The target is a MarR family protein from Amnibacterium.

Target sequence: MAGELTSGEASTWRLIQRLSDLATGVVEHQIRSAADLSAAEFDVLRCLVEAPERQLRQNELAALLGWDKSRLSHQLTRMQHRELIDRQKSGRVHAVAVTRMGRQKFELADNAHVAAVRSLLLEHLSDAEREALERTAAETAAPAAAQPAPAAQPSPARILRARIS

Starting minibinder sequence: SRLRRELEEFFRELVRAYREETGDDRDFDFDFDPEEFIRALLKSDNPALKFFARVFKRFKRILDND

In silico complex, binder last:
């Protein structure tokens, strides 16, 4: 019993995994359709637009995204070629800033992202189902916070929430 | 497309779950039988399968409108 999932538990788990993949695909599709941005481009632009002065040091941006330096460097080179961002060196600091075009494309993508998320939540779930999911998610996160943890690392979600107000 | 691939995988898992729940071993085709399958799921006594059927129906509509 405790060593294996029941058939029903296994099926539910697999469907949850498929649903997560499906929701991600819909959001990425809508972002690309609205703004011709990849998910990676959207995430970079979001970090920059939400930052003070709409720019970040490159190492700060890598930390927010959870990317290694090589991955970020290649991504920024492609985005600079697309005129979405600018890079500049000031002394020892490498800064990345969003351009006007980058801001405009981000706004299109963000509107599509919000609309897609609302469509996934509002049109598929009852109010009771949404409230149950929100309660379960809060309960799951709360027990994890009570455990001894490895060294804390900032996450994009935590940083973004602090900025919203 | 990624969206179609993910929806086909979701459909496959949902058919598997339906077969295990009901014993009905019909083959449902993603392109030809989705409405018949959705109707079969909505008749199920299993609330989780009904929920997933509603989710599949909406996402299939999104795919078909694209």
């Amino acid at each position: 019993m405790a060593g294996e999932l029941t058939s029903g538990e296994a099926s539910t788990w697999r469907l949850i995994q498929r649903l997560s993949d499906l929701a991600t695909g819909v959001v990425e599709h809508q972002i690309r359709s609205a703004a011709d941005l990849s998910a990676a481009e959207f995430d970079v632009l979001r970090c920059l637009v939400e930052a003070p002065e709409r720019q970040l040091r490159q190492n700060e941006l890598a930390a927010l995204l959870g990317w290694d330096k090589s991955r970020l460097s290649h991504q920024l080179t492609r985005m600079q070629h697309r005129e979405l961002i600018d890079r500049q060196k000031s002394g020892r600091v490498h800064a990345v800033a969003v351009t006007r075009m980058g801001r405009q494309k981000f706004e299109l993508a963000d509107n599509a992202h919000v609309a897609a998320v609302r469509s996934l939540l509002l049109e598929h779930l009852s109010d009771a189902e949404r409230e149950a999911l929100e309660r379960t998610a809060a309960e799951t996160a709360a027990p994890a916070a009570a455990q001894p943890a490895p060294a804390a690392q900032p996450s994009p979600a935590r940083i973004l929430r602090a900025r919203i107000s | 497309s990624r969206l179609r691939r993910e929806l086909e995988e979701f459909f496959r898992e949902l058919v598997r779950a339906y077969r295990e729940e009901t014993g009905d071993d019909r083959d449902f085709d993603f392109d030809f039988d989705p409405e018949e399958f959705i109707r079969a799921l909505l008749k199920s006594d299993n609330p989780a399968l009904k929920f997933f059927a509603r989710v599949f129906k909406r996402f299939k509509r999104i795919l078909d409108n694209d």

The structures and binding effects described here are all computed predictions that only experiments could confirm.

## Variant 1: L3N

L3, near the start of the binder's first helix, rests against target V26. Binding to the target under L3N is predicted to improve. The asparagine lies against target G25 and forms a hydrogen bond to its backbone. Leucine's side chain cannot make such a bond, which probably explains the gain. L3N enters the baseline, the best design so far, on which each new variant is built and against which it is judged.

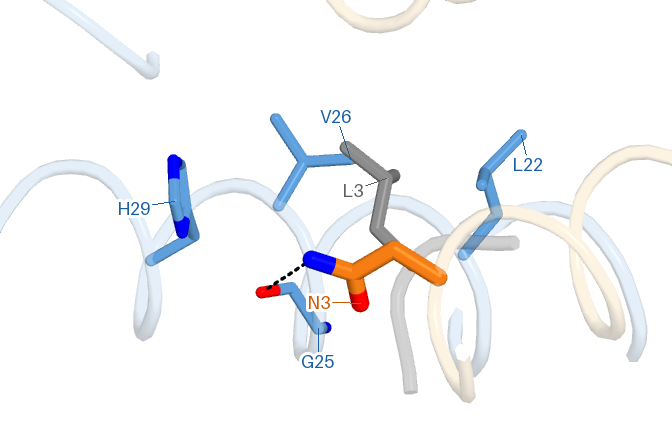
L3N is shown with the old side chain in gray, the new one in orange, and target L22, G25, V26 and H29 in blue. Only one of the repeated predictions is pictured each time, with dashes for its possible hydrogen bonds; the discussion ignores those that don't recur across predictions.

## Variant 2: L14T

Farther along helix 1, binder L14 contacts target L15. For the L14T variant, the predicted affinity declines. No reliable bound arrangement emerges. Threonine is smaller, more polar and less suited to a helix, so it may weaken both the leucine pairing and the helix that presents it. L14 stays.

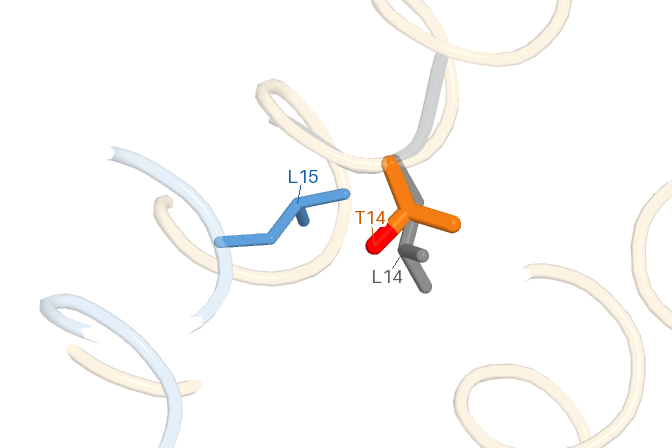
L14T is shown beside target L15.

## Variant 3: E6R

E6 in helix 1 touches target L22 and holds its negative charge close to target D21. The verdict on E6R is greatly improved binding in the model. Arginine lies against both residues, and the likely benefit is that repulsion from the aspartate gives way to attraction. E6R joins the baseline.

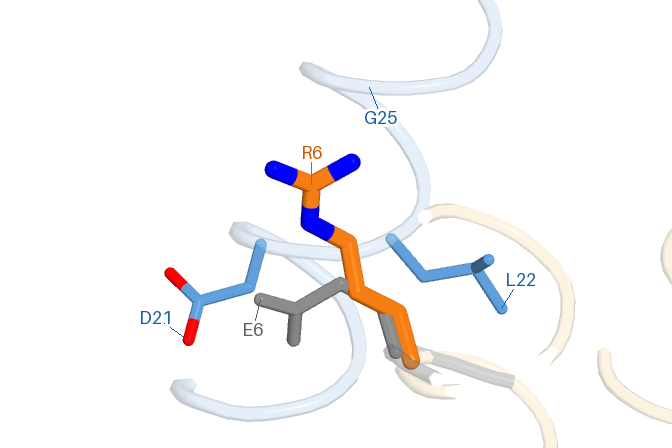
E6R appears with target D21, L22 and G25.

## Variant 4: F52L/R58I/F59H

In the binder's third helix, F52 contacts target L15 and L19, while R58 forms a salt bridge with target E123 and touches H124. Binder F59 covers target L19, L22, A23, V26 and L120. Predicted binding under F52L/R58I/F59H is severely impaired. The binder can no longer be placed with confidence. Removing two phenylalanines from a hydrophobic surface is a plausible cause, although the three effects cannot be separated. The baseline is unchanged.

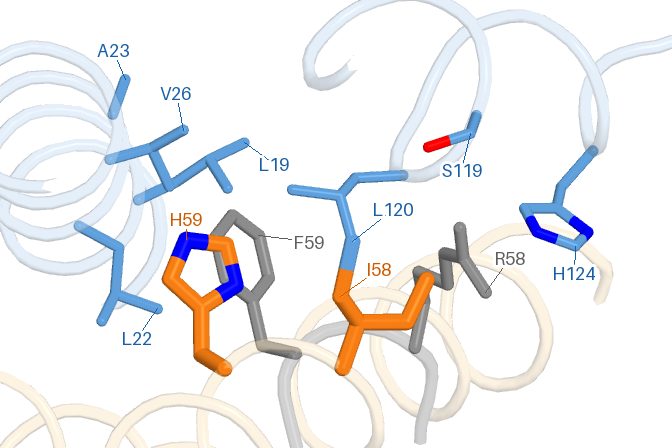
F59H and R58I appear with target L19, L22, A23, V26, S119, L120 and H124.

## Variant 5: R58V

Here binder R58, the partner of target E123 and H124, changes alone. For the R58V variant, the computed affinity holds steady. Valine gives up the salt bridge but sits against target L120 and H124. Either the ion pair contributes little or the nonpolar contact makes up for it. The baseline keeps R58.

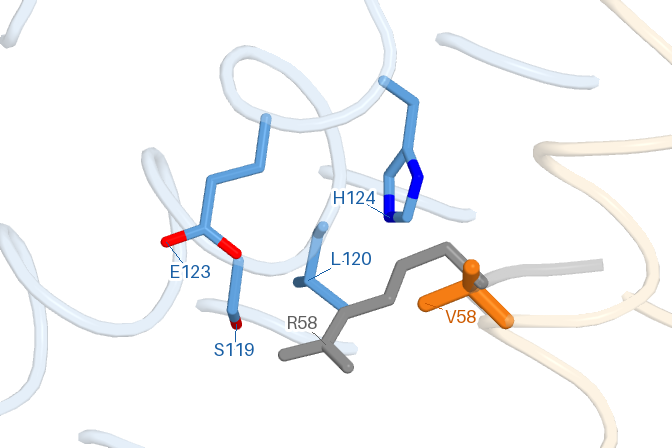
R58V is shown with target S119, L120, E123 and H124.

## Variant 6: E13R

E13 in helix 1 lies against target R14, L15 and R18, forming a salt bridge with R14. The verdict on E13R is a predicted reduction in binding. The new side chain still touches both target arginines, but now shares their charge, and binder E20 also loses its salt bridge to target R14. Repulsion at this basic patch is the likely cost. E13 is retained.

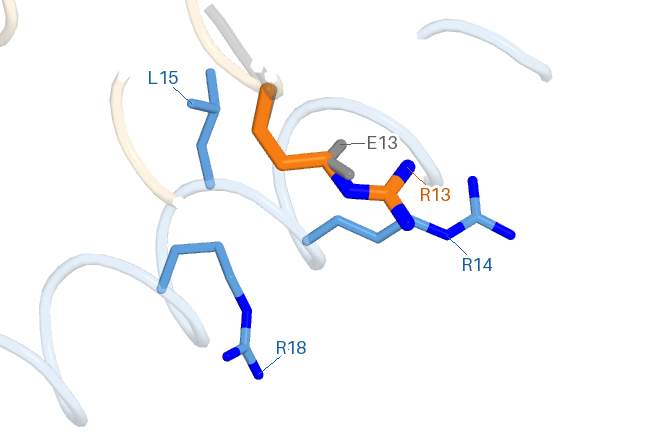
E13R appears with target R14, L15 and R18.

## Variant 7: L49I

L49 in helix 3 only grazes target L15. Binding under L49I is expected to be preserved. Isoleucine makes no consistent contact with the target, although binder F52 now reaches target I16. A conservative exchange at the margin of the interface seems to matter little, and it is not adopted.

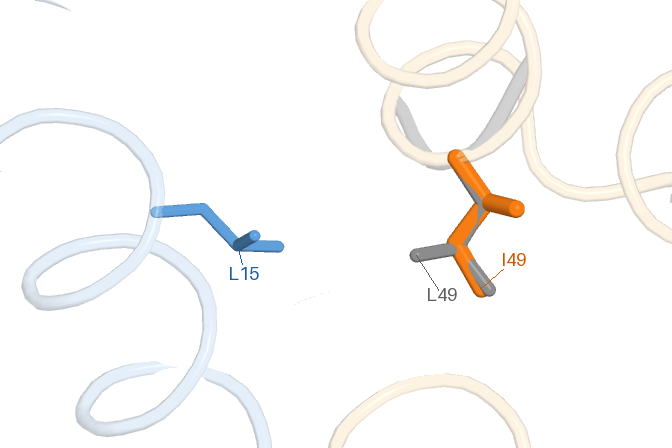
L49I is shown near target L15.

## Variant 8: F10I/R16Y/R54Q

In helix 1, F10 nestles among target L15, R18, L19 and L22, and binder R16 touches the like-charged target R14. In helix 3, R54 pairs with target E129 and hydrogen-bonds to the backbone of target H124. For the F10I/R16Y/R54Q variant, the modelled affinity declines sharply.

The binder shifts on the target. Its I10 misses target L15, Y16 merely brushes target S7, and Q54 finds no lasting partner. Reduced hydrophobic coverage and lost polar links may both contribute. None of the mutations is kept.

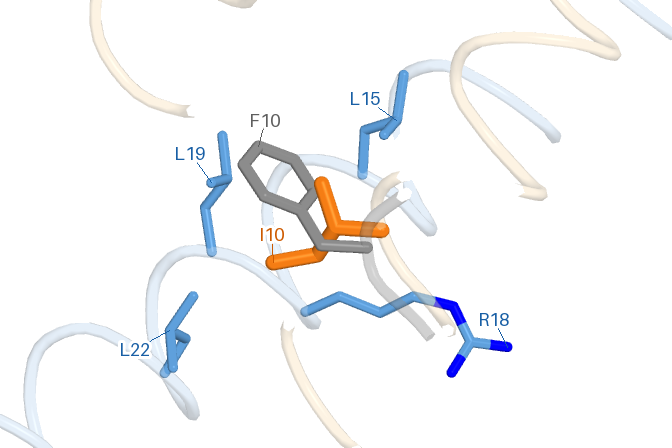
F10I appears among target L15, R18, L19 and L22.

## Variant 9: F51E

F51 in helix 3 leans on L125 in a target loop. The computed verdict on F51E is essentially unchanged binding. Glutamate loses that contact and sits near the negative target E129, while binder V55 parts from target H124. These changes look unfavorable, so the contacts do not explain the tolerance. F51 remains.

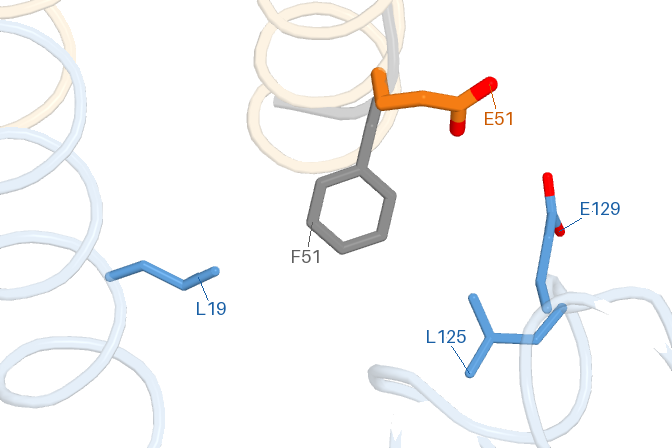
F51E is shown with target L19, L125 and E129.

## Variant 10: I62F

I62, toward the end of helix 3, touches target L120. Binding under I62F is predicted to be stronger. Phenylalanine keeps that contact and extends to target V26 and Q30. Elsewhere, binder F52 gains contact with target I16, and binder F59 with target L121. The larger ring probably covers surface that isoleucine cannot reach. I62F is carried forward.

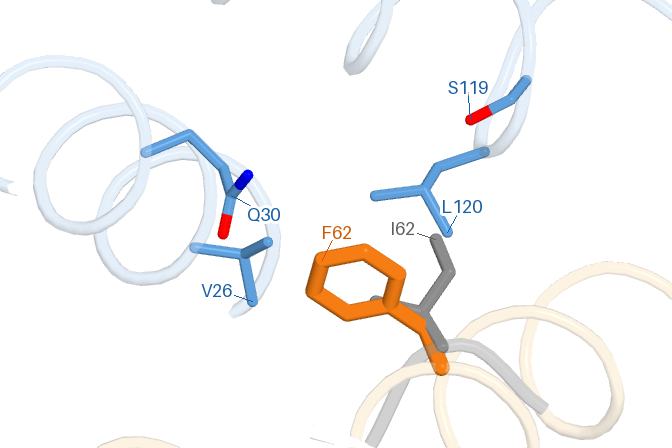
I62F appears with target V26, Q30, S119 and L120.

## Variant 11: V55M

V55 in helix 3 contacts target L19 and H124. For the V55M variant, the predicted affinity stays about level. Methionine keeps L19 but loses H124, and binder F51 comes away from target L125. The longer nonpolar chain appears to fit without offering an advantage in this setting. The baseline keeps V55.

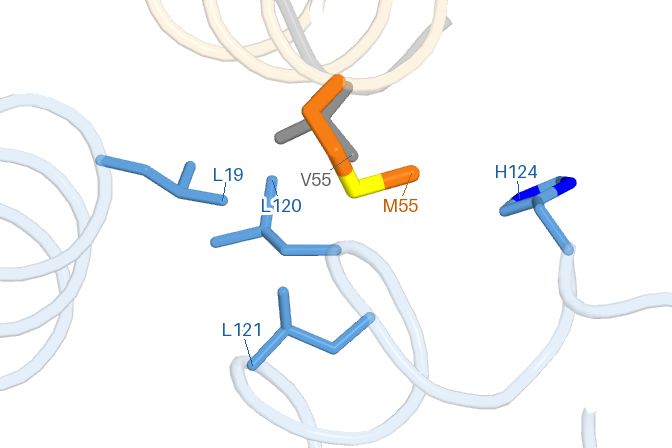
V55M is shown with target L19, L120, L121 and H124.

## Variant 12: F10Q/V55S/R58Y

Binder F10 contacts target L15, R18, L19 and L22. In helix 3, V55 meets target L19 and H124, and R58 now rests on target L120. The verdict on F10Q/V55S/R58Y is much weaker predicted binding.

Binder Q10 touches target R18 and hydrogen-bonds to the backbone of L19, a residue that binder S55 scarcely reaches. Binder Y58 lies along target S119, L120 and H124, with a hydrogen bond to S119. The new polar interactions apparently cannot repay the hydrophobic packing lost at positions 10 and 55. The variant is set aside.

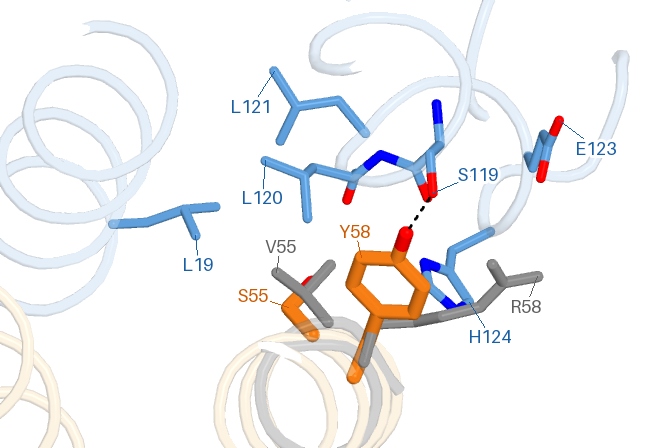
R58Y and V55S appear with target L19, S119, L120, L121, E123 and H124.

## Variant 13: E13L/F51T/F62P

Binder E13 pairs with target R14 and touches L15 and R18. In helix 3, F51 meets target L125, while F62 spans target V26, Q30 and L120. Binding under E13L/F51T/F62P is predicted to be heavily impaired. The modelled complex is too uncertain for contacts to be assigned. A favorable charge and two aromatic rings are removed, and proline may distort helix 3, so several causes are possible. The baseline stands.

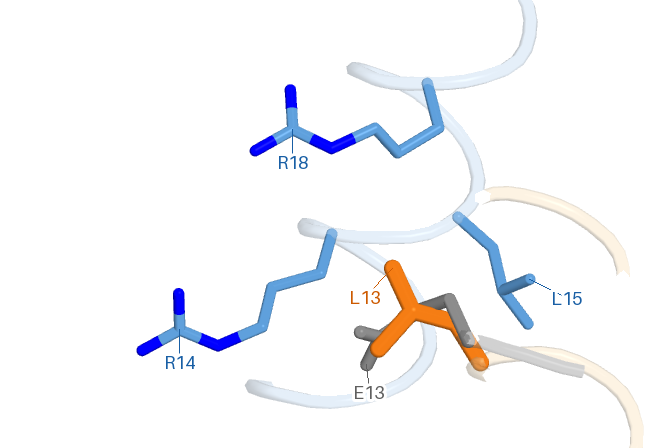
E13L is shown with target R14, L15 and R18.

## Variant 14: V55M/R58V/D66Q

Binder V55 contacts target L19 and H124, binder R58 contacts target L120, and the binder's last residue, D66, skims target H29. For the V55M/R58V/D66Q variant, the computed affinity improves.

M55 touches target L19 and H124, V58 touches target L120 and H124, and Q66 lightly brushes target H29 and Q30. Binder F51 also gains contact with target L19, while binder F59 loses target L121. V55M and R58V are each neutral alone on earlier baselines, so they may cooperate around H124, but D66Q is never tested alone and could also contribute. All three enter the baseline.

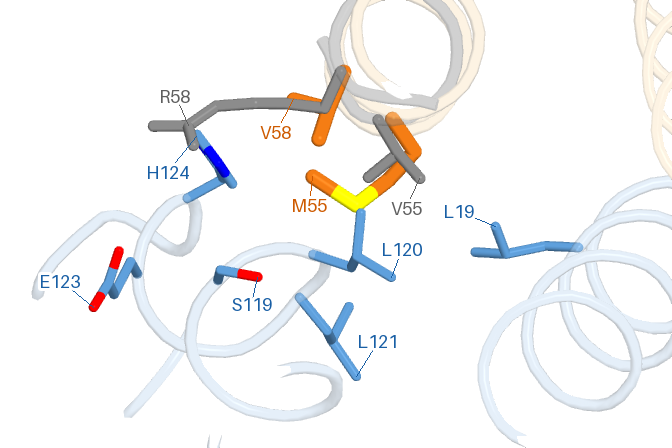
V55M and R58V appear with target L19, S119, L120, L121, E123 and H124.

## Variant 15: E20Q

E20 in helix 1 forms a hydrogen bond to target S11 and a salt bridge to target R14. The verdict on E20Q is unchanged binding in the prediction. Glutamine keeps the hydrogen bond and touches target S7, which suggests that the charge is dispensable when a similar polar group remains. E20 stays in the baseline.

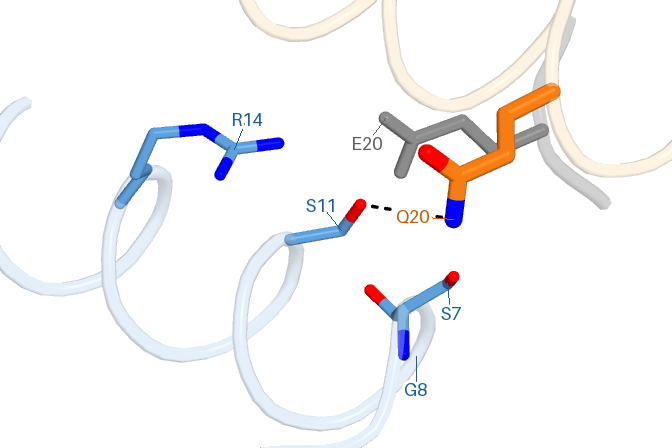
E20Q is shown with target S7, G8, S11 and R14.

## Variant 16: R12D

R12 in the binder's first helix has no persistent contact with the target. Modelled binding under R12D is preserved. Aspartate likewise stays clear, probably explaining why the charge reversal is tolerated, even though binder R16 loses touch with target R14. The mutation is not carried forward.

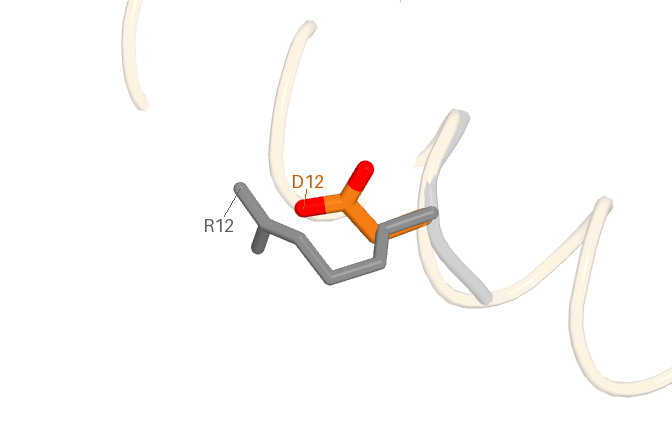
R12D is shown with no target residue close enough to draw.

## Variant 17: F51N

In the current baseline, binder F51 contacts target L19 as well as L125. For the F51N variant, the expected affinity declines. Asparagine only grazes target H124, binder F10 loses target L22, and binder R54 loses its salt bridge to target E129. Because F51E is tolerated on an earlier baseline, polarity alone is not a sufficient explanation. The ring may matter more now that it reaches L19, or asparagine may unsettle the wider interface. F51 is retained.

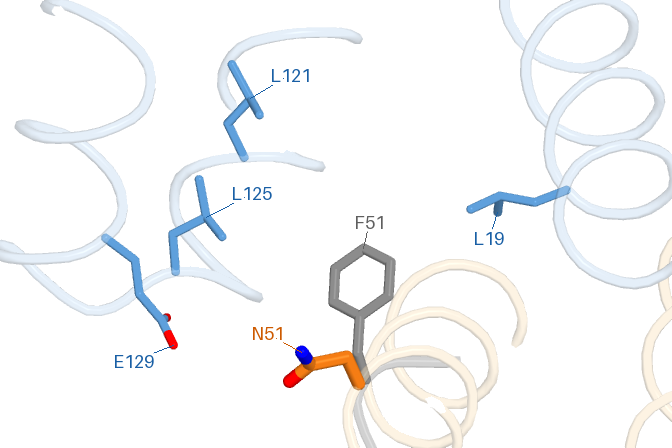
F51N appears with target L19, L121, L125 and E129.

## Variant 18: N65A

N65, at the end of helix 3, has no regular partner on the target. The verdict on N65A is no appreciable change in predicted binding. Alanine finds no partner either, as expected of a position outside the interface. The baseline keeps N65.

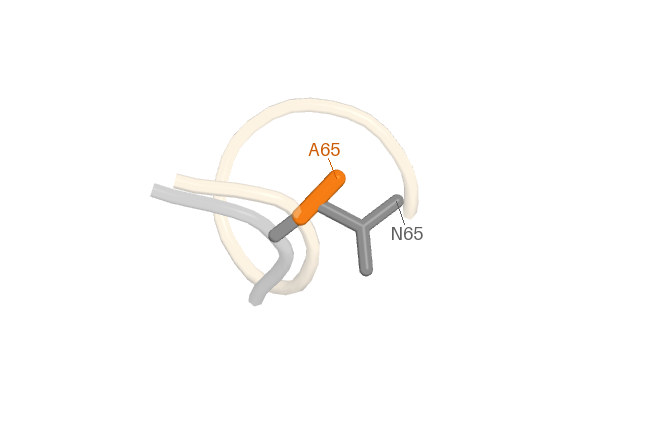
N65A appears without target residues, none being near enough to draw.

## Variant 19: N3Q/R6F/E13V

Binder N3 touches target G25 and V26 and hydrogen-bonds to the G25 backbone. Binder R6 contacts target L22 and, in this baseline, forms a salt bridge with D21. Binder E13 pairs with target R14 and touches L15 and R18. Binding under N3Q/R6F/E13V is predicted to be greatly impaired.

Q3 keeps the hydrogen bond and also reaches target H29, while F6 and V13 lie against the same residues as their predecessors. Both salt bridges disappear, however. Their loss is the likeliest explanation, though no single mutation can be blamed. The baseline is retained.

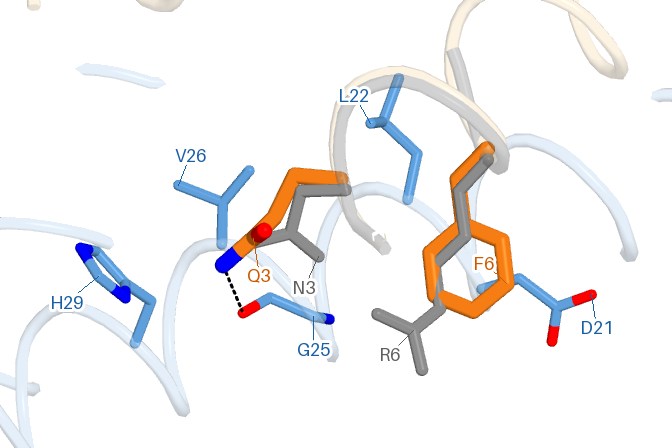
N3Q and R6F are shown with target D21, L22, G25, V26 and H29.

## The final design and the target's preferences

The best design overall is variant 14, which carries L3N/E6R/V55M/R58V/I62F/D66Q. It is predicted to bind far better than the starting design, with a confidently modelled interface.

Final sequence: SRNRRRLEEFFRELVRAYREETGDDRDFDFDFDPEEFIRALLKSDNPALKFFARMFKVFKRFLDNQ

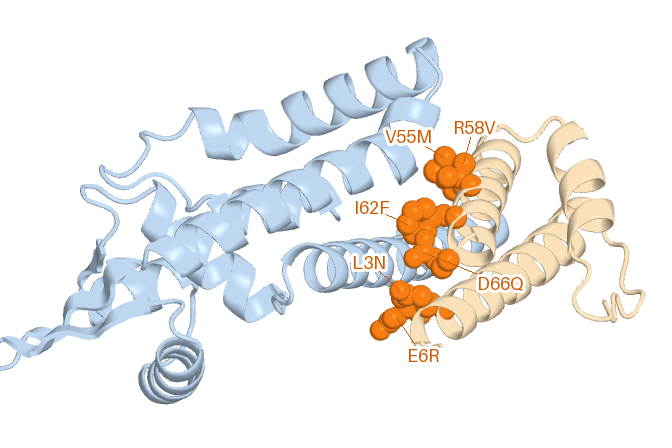
The final complex is shown with the target in pale blue, the binder in pale orange, and side chains that differ from the start as orange spheres.

The predictions favor a hydrophobic face shared between binder helices 1 and 3. L7, F10 and L14 from the first, with F52 and F59 from the third, together cover target L15, L19 and L22. An aromatic ring at binder position 62 extends this face across target V26, Q30 and L120. Binder M55 and V58 supply nonpolar contacts around target H124, with a benefit seen only in combination and alongside D66Q. In that setting, phenylalanine is preferred to asparagine at position 51.

Along helix 1, the predictions favor polar side chains matched to their surroundings: asparagine at position 3 for the backbone of target G25, arginine at 6 beside target D21, and glutamate at 13 facing target R14. Binder positions 12, 20, 49 and 65 tolerate the substitutions tried.

The models argue against an acid at position 6, a base at 13 and threonine at 14. Combined mutations also caution against replacing the central phenylalanines with smaller or polar residues, placing proline in helix 3, or trading the matched charges at 6 and 13 for hydrophobic contact alone.